Reshaping a minibinder against a tick globin

An arginine stood in a loop at one edge of the site, offering its charge and its backbone beside a helical surface lined with valine, alanine and leucine. It belonged to the target, a putative globin from the tick Ixodes scapularis.

Target sequence: MSWLFGSASADMPSTKTGLTTSDKCAIKDTWTMFRRETRTNALSLFVALFSRYPEYQKMFPNFADVALKDMMQCPSLTAHALTVIYALASIIESIDDENTMVELIKKNIRNHVRRSVTPEHFVNINNLLIEVMQVKLRSRMTASVIVSWKKFFAMHDAVTRQTYDEFRAQSAVERAAGTSNSGV

Starting minibinder, 69 residues: SSASAEILALVQNDNIDEAAEVFDKLVEEENEDNADDVDQAAFYLFIGALDVGDDDLPEKARPFMRRRR

A model of the two together, with the target as the first chain:
């Protein structure tokens, strides 16, 4: 076996993301399984999120006061849950084009920076998603697959925090530059 | 294996009532050393109960999930 054909394709972590080819395959395969029941699984995620973090539910006026027993039949919650899962799906579907994938994460985060959403909110949702997949995907969520998802979400967290830092730096520059032009 | 791993296995096999019985015993025996295990077990029971459309078990498990902050 030649290193030109085998060792160059050996499963080395990406310098950009830390993901190996094996990680990407595990993520795509289990994501495909999760997507078989997208509506139910997205709802399970958000119902669990609001049960563990009740204060997060209050951030959404349209379903802030919906009781647990009614959440699974709440159309506005369902629509929000699906929107979040479809945004994540677009990121995962680009996993083999890491430059595009990272830009998709940044774009999604820029849409959230002004809504009182923090990087910690994303970490909490992403951790719960792994736990939901452990229940829903059964034996497919092996220890190594869980590690692959944790690596993916660690990369996601790094990009998220970088994007927040860039937003804060840009806002500070704009405030300093715009203080003489501020209309009162 | 932990009690939360036992509950996960029961839930994954649709044995929700057995998972609830194991959870009840775990809660009765809860202490500072197993509080993380109780939280995790509650989460697995919660998701499994939602899956089967149980009306009562999600509310039973819910208080124990919040304790992880």

All structures and outcomes were computed rather than measured, with each change in binding taken from a model's assessment of the variant's predicted interface.

That arginine, the target's Arg138, met Gln12 and Asp14 of the binder. The binder's third helix laid Phe43, Tyr44, Phe46, Ile47 and Leu50 across a patch that included the target's Val47, Ala48, Val132 and Val135. Its fourth helix and tail ran past the target's Ser51, Arg52 and Leu68. Each step was compared with the incumbent, the best design up to that point.

Step 1 combined Y44F and M65R, and the predicted effect was strongly negative. The binder's Phe44 kept the tyrosine's contact with target Val135 and added Glu131 and Gln134. Arg65, however, had no steady partner, whereas the methionine's backbone had hydrogen-bonded to target Arg52. A positive charge near that arginine may have been unwelcome, though the swaps were not separated.

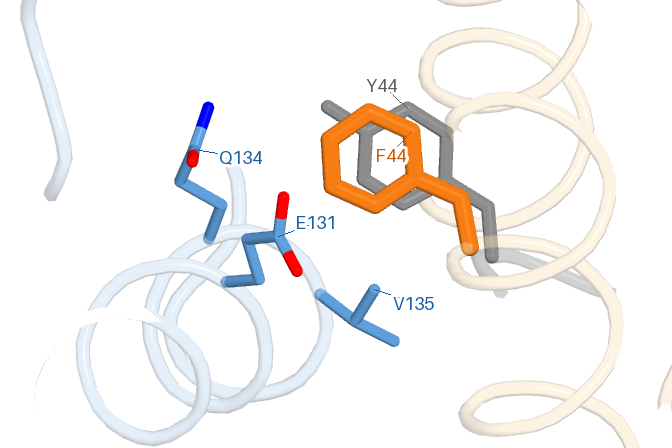
Y44F beside target Glu131, Gln134 and Val135, with the old side chain gray, the new one orange and target residues blue. Throughout, dashed lines are the polar contacts of just the one model drawn; only those that persist from model to model count as bonds in the text.

Step 2, with Q12L, D51S and E59Q, was predicted to weaken binding sharply. The binder's Leu12 stayed against target Arg138 but could not make the glutamine's hydrogen bond to the backbone of Gln134. Binder Ser51 reduced a salt bridge with target Lys136 to a hydrogen bond, while Gln59 remained on target Leu68. Either polar loss could have contributed.

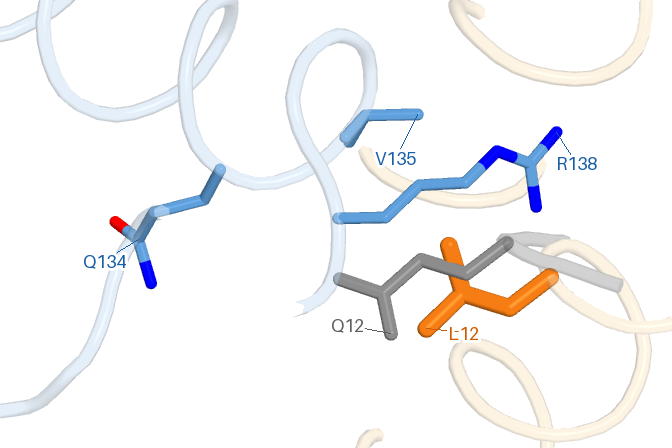
Q12L near target Gln134, Val135 and Arg138.

In step 3, L8M and I47S had a large negative predicted effect. The binder could no longer be placed reliably. Its Leu8 and Ile47 had both rested on target Val135, with Ile47 also covering Val132. A small, polar serine was plausibly poor cover for these valines, although the methionine could share the blame.

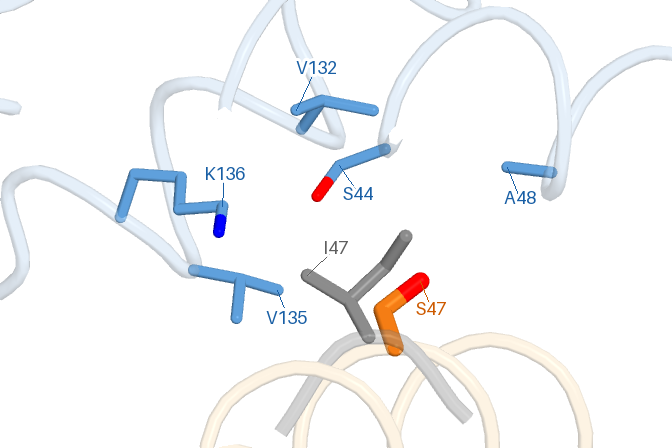
I47S among target Ser44, Ala48, Val132, Val135 and Lys136.

D14Q, E59L and R69W, in step 4, were predicted to weaken binding. The binder's neutral Gln14 only grazed target Arg138, where aspartate had formed a salt bridge, and binder Arg62 lost its hydrogen bond to target Ser51. Leu59 merely preserved the contact with target Leu68, and Trp69 hardly reached target Glu131, so the added hydrophobic bulk seemed to buy little.

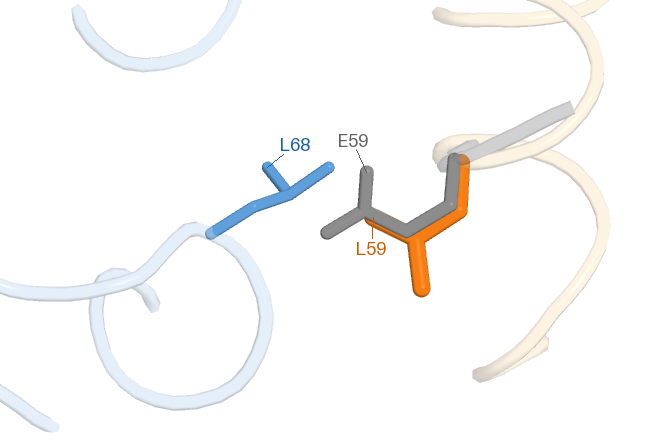
E59L next to target Leu68.

Step 5 brought E59W, R62H and R68D, with a strongly negative predicted effect. The binder's Trp59 spread from target Leu68 to Lys69, but His62 lacked the arginine's hydrogen bond to target Ser51, and Asp68 only brushed target Pro54. Binder Met65 also lost its backbone bond to target Arg52. The wider aromatic contact apparently did not make up for the other changes.

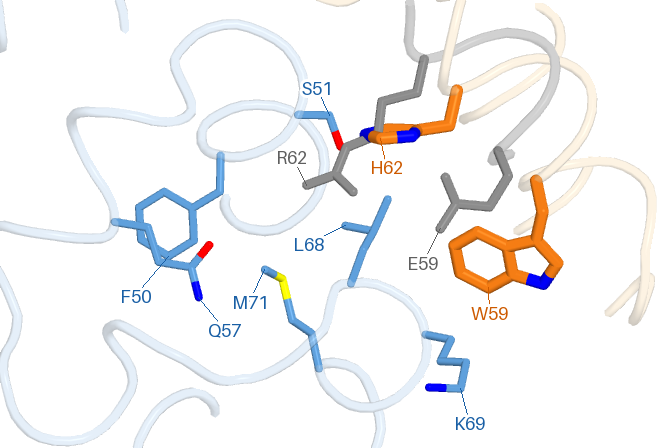
R62H and E59W near target Ser51, Leu68 and Lys69.

For step 6, L8A, F43Y and D51Q were predicted to weaken binding greatly, and no dependable bound arrangement emerged. Alanine shortened the binder's reach toward target Val135, and glutamine removed the charge that had paired with target Lys136. Tyrosine added a hydroxyl to a ring lodged among target Ala48, Leu128, Glu131 and Val132. Any of these could have mattered.

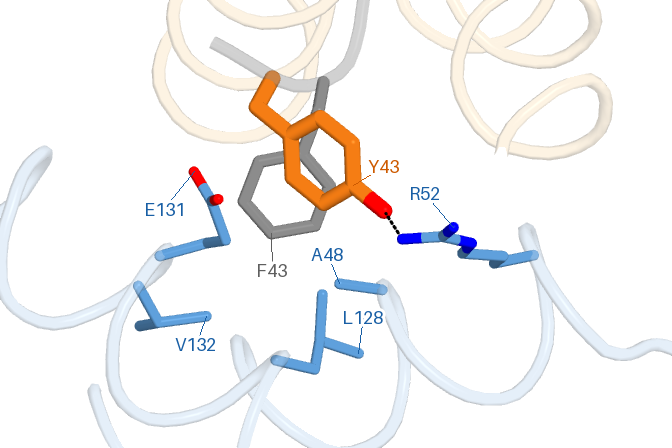
F43Y among target Ala48, Arg52, Leu128, Glu131 and Val132.

Step 7 made the single swap R66N, and the predicted effect was positive. The binder's Asn66 still lay against target Arg52 and Pro54, although the arginine's hydrogen bond to the backbone of target Ser51 was gone. Binder Met65 traded its backbone bond for contact with target Ala48, and binder Gln40 gained a hydrogen bond to target Glu131. Removing a positive charge beside Arg52 may have eased repulsion. This variant became the incumbent.

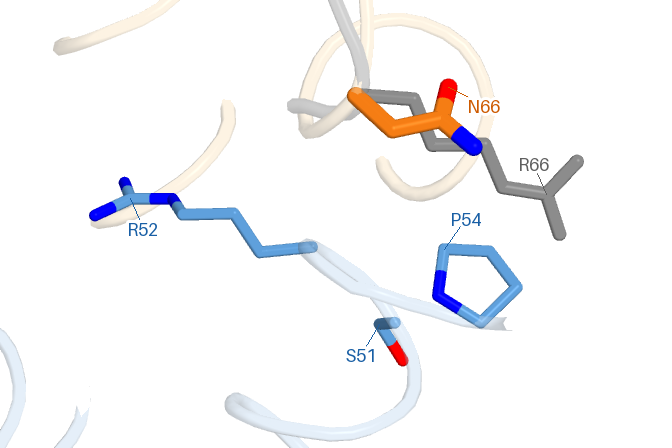
R66N beside target Ser51, Arg52 and Pro54.

Step 8 paired Q12R with F43T and was predicted to strengthen binding. The binder's Arg12 kept the glutamine's contacts and extended its hydrogen bonding to the backbone of target Arg138 and Met141, as suits a long side chain rich in donors. Thr43 gave up the ring's contact with target Leu128 and Val132 but hydrogen-bonded to Arg52. Binder Val11 also settled against target Val135. Neither swap could be credited alone, and both were carried forward.

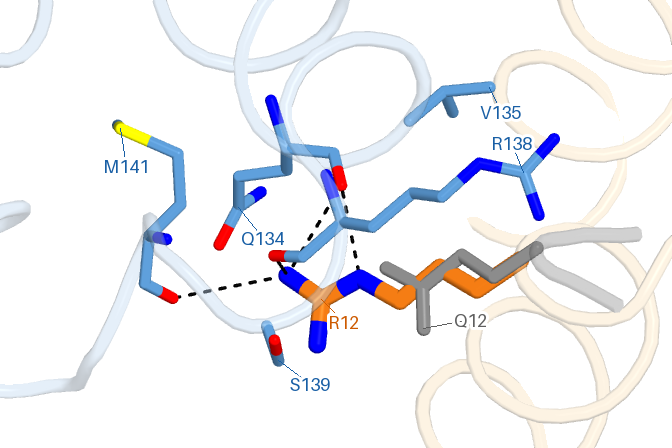
Q12R with target Gln134, Val135, Arg138, Ser139 and Met141.

With N13F and I47R in step 9, the predicted effect was heavily negative, and the binder's position became uncertain. Its Asn13 had only skimmed target Arg138, whereas Ile47 had covered target Val132 and Val135. Forcing a charge onto those valines seemed the likelier cause.

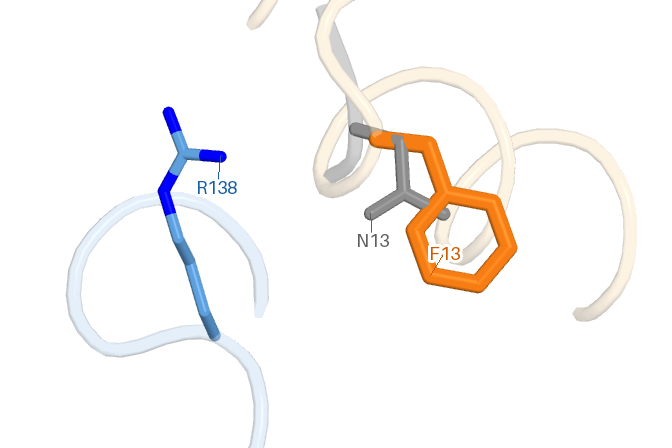
N13F near target Arg138, with the variant laid onto the earlier design's pose.

I47W, R62Y and M65V made up step 10 and were predicted to weaken binding severely. There was no trustworthy complex to inspect. Tryptophan may have been too large for the isoleucine's place on the target valines, but the binder also lost the arginine that bonded to target Ser51 and the methionine that lay along Ala48 and Ser51.

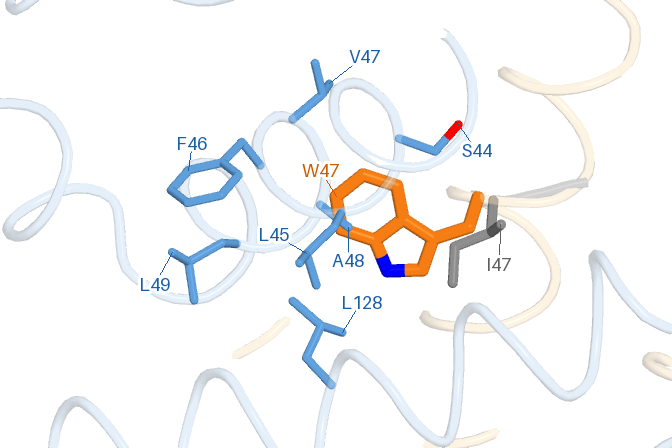
I47W near target Ser44, Val47, Ala48 and Leu128, with the variant laid onto the earlier design's pose.

Step 11 tried Y44F, F46L and M65A, and the predicted effect was negative. The binder's Phe44 lost a hydrogen bond to target Gln134 but stayed against it. Leu46 held target Val47 and Ala48 without reaching Ser51 or Leu68 as the ring had, and Ala65 withdrew from Ala48 and Ser51. The two smaller side chains probably left this patch underfilled.

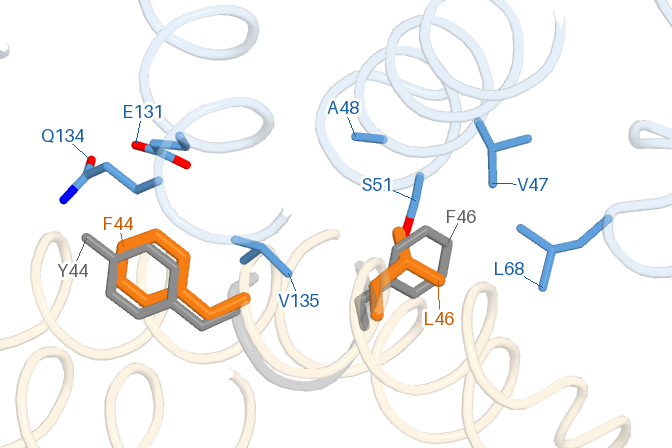
F46L and Y44F with target Val47, Ala48, Ser51, Leu68, Glu131, Gln134 and Val135.

In step 12, R12A and R62M were predicted to weaken binding. The binder's Ala12 retained its own backbone bond to target Arg138, but the side-chain bonds to the backbone of Gln134, Arg138 and Met141 vanished. Met62 lay against target Ser51 and Leu68 without hydrogen bonding. Contact alone, it appeared, did not replace the polar work of these arginines.

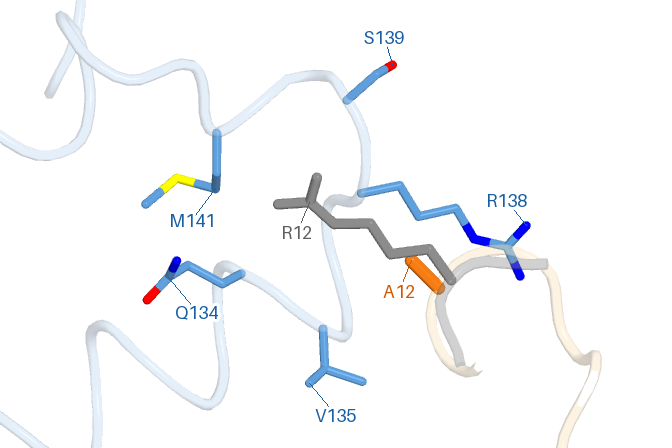
R12A near target Gln134, Arg138 and Met141.

R69A, alone in step 13, left predicted binding essentially unchanged. The binder's Arg69 had touched target Tyr53 and formed a salt bridge with Glu55, and alanine did neither. An exposed ion pair at the end of a chain may be worth little. The incumbent stayed, with its arginine.

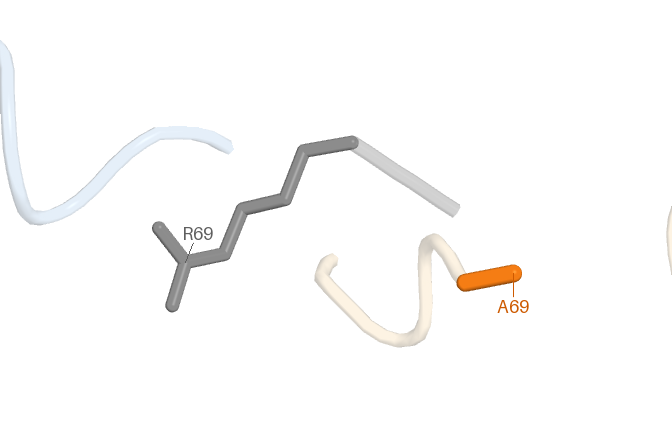
R69A, with the old binder laid onto the new pose and no target residue close enough to draw.

Step 14 introduced R12G, F46L and L50A, for a large negative predicted effect. The binder's Gly12 lost the hydrogen bonds around target Arg138, and Asp14 lost its salt bridge there too. Leu46 no longer reached target Ala48 or Leu68, and Ala50 scarcely met target Val47. Both the polar edge and the hydrophobic center had been thinned, which probably explained the size of the loss.

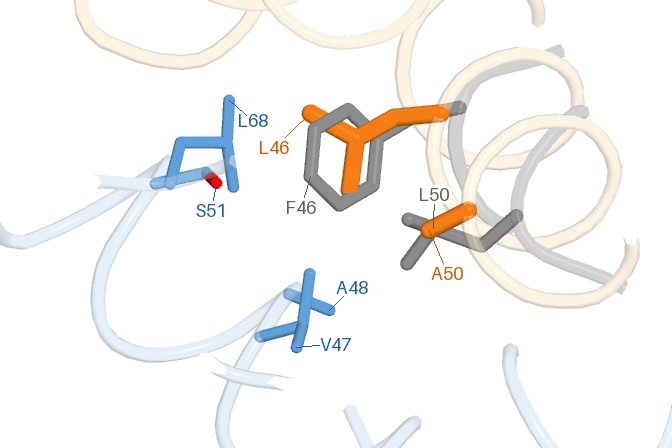
F46L and L50A facing target Val47, Ala48, Ser51 and Leu68.

L8R and F46Y, in step 15, were predicted to weaken binding markedly. The binder shifted on the target. Its Arg8 gained a salt bridge with target Glu131, but Tyr46 left the phenylalanine's seat among target Val47, Ala48, Ser51 and Leu68 and only grazed Met72. Binder Arg12 lost hydrogen bonds to target Gln134 and Arg138. Either the new charge or the hydroxyl could have driven the shift.

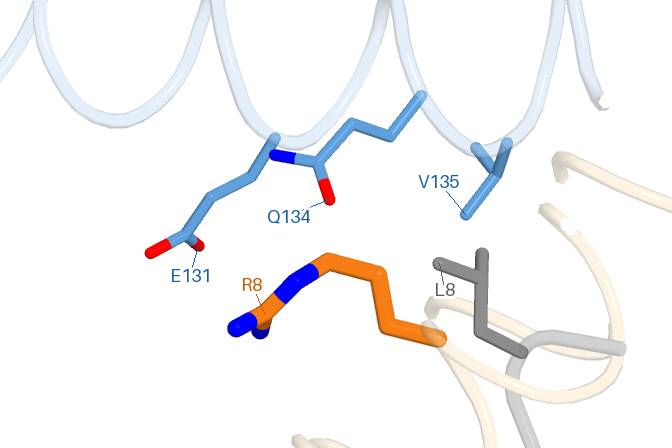
L8R near target Glu131, Gln134 and Val135.

Step 16 joined Y44F, D55M and R67P, and the predicted effect was positive. At binder positions 55 and 67, previously without steady partners, methionine now lay against target Leu68 and Lys69, and proline against target Arg52 and Tyr53. Phe44 covered target Glu131, Gln134 and Val135 without the tyrosine's hydrogen bond. Since Y44F had also appeared in losing variants, the new nonpolar contacts at the rim were a plausible but unisolated source of the gain. All three swaps entered the incumbent.

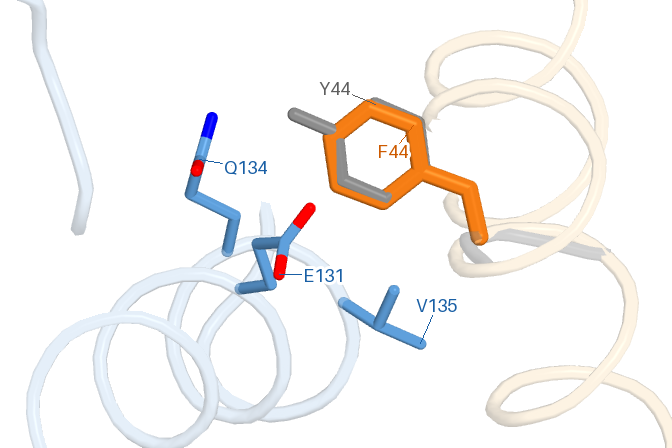
Y44F against target Glu131, Gln134 and Val135.

Step 17 tested Q40R, and the predicted effect was neutral. The binder's Arg40, like the glutamine, only brushed target Glu131. The opposite charges formed no salt bridge, and the swap was not kept.

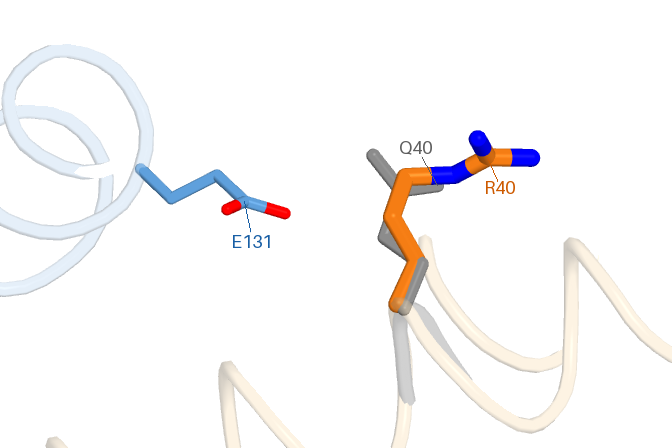
Q40R near target Glu131.

The best design was therefore that of step 16, carrying Q12R, F43T, Y44F, D55M, R66N and R67P. Its interface was confidently modelled, and it was predicted to bind far better than the start.

Final sequence: SSASAEILALVRNDNIDEAAEVFDKLVEEENEDNADDVDQAATFLFIGALDVGDMDLPEKARPFMNPRR

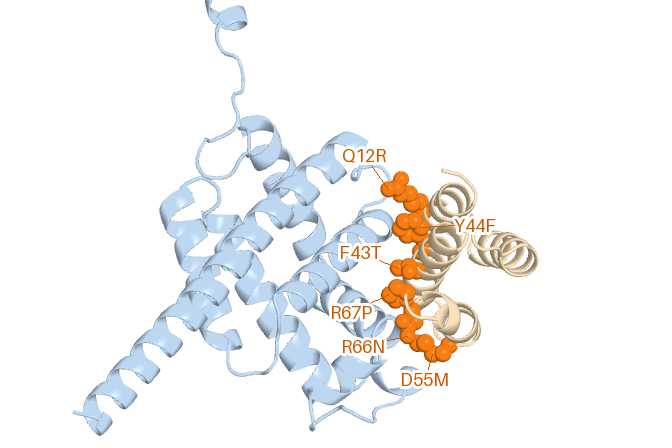
The final complex, with the target pale blue, the binder pale orange and side chains that differ from the start as orange spheres.

The predictions favored a well-filled hydrophobic center, though most evidence came from combined swaps. On the binder, that meant Ile47 over target Val132 and Val135, supported at Val135 by Leu8, Val11 and Phe44. It also meant Phe46, Leu50 and Met65 across the target's Val47, Ala48 and Ser51 patch. Binder position 43 did not need a ring, as threonine served alongside Arg12.

At the edges, the predictions favored binder Arg12 donating hydrogen bonds to the backbone around target Arg138, with Asp14 pairing with that arginine and Asp51 with target Lys136. Near target Leu68 they favored retaining binder Arg62 and adding a nonpolar Met55. Beside target Arg52 they favored uncharged residues such as the binder's Asn66 and Pro67, while the charge at binder positions 40 and 69 mattered little. The changes to avoid, on these predictions, were polar, charged or oversized replacements for binder Ile47, shrinking or hydroxylating Phe46, and stripping the hydrogen-bonding side chain from position 12.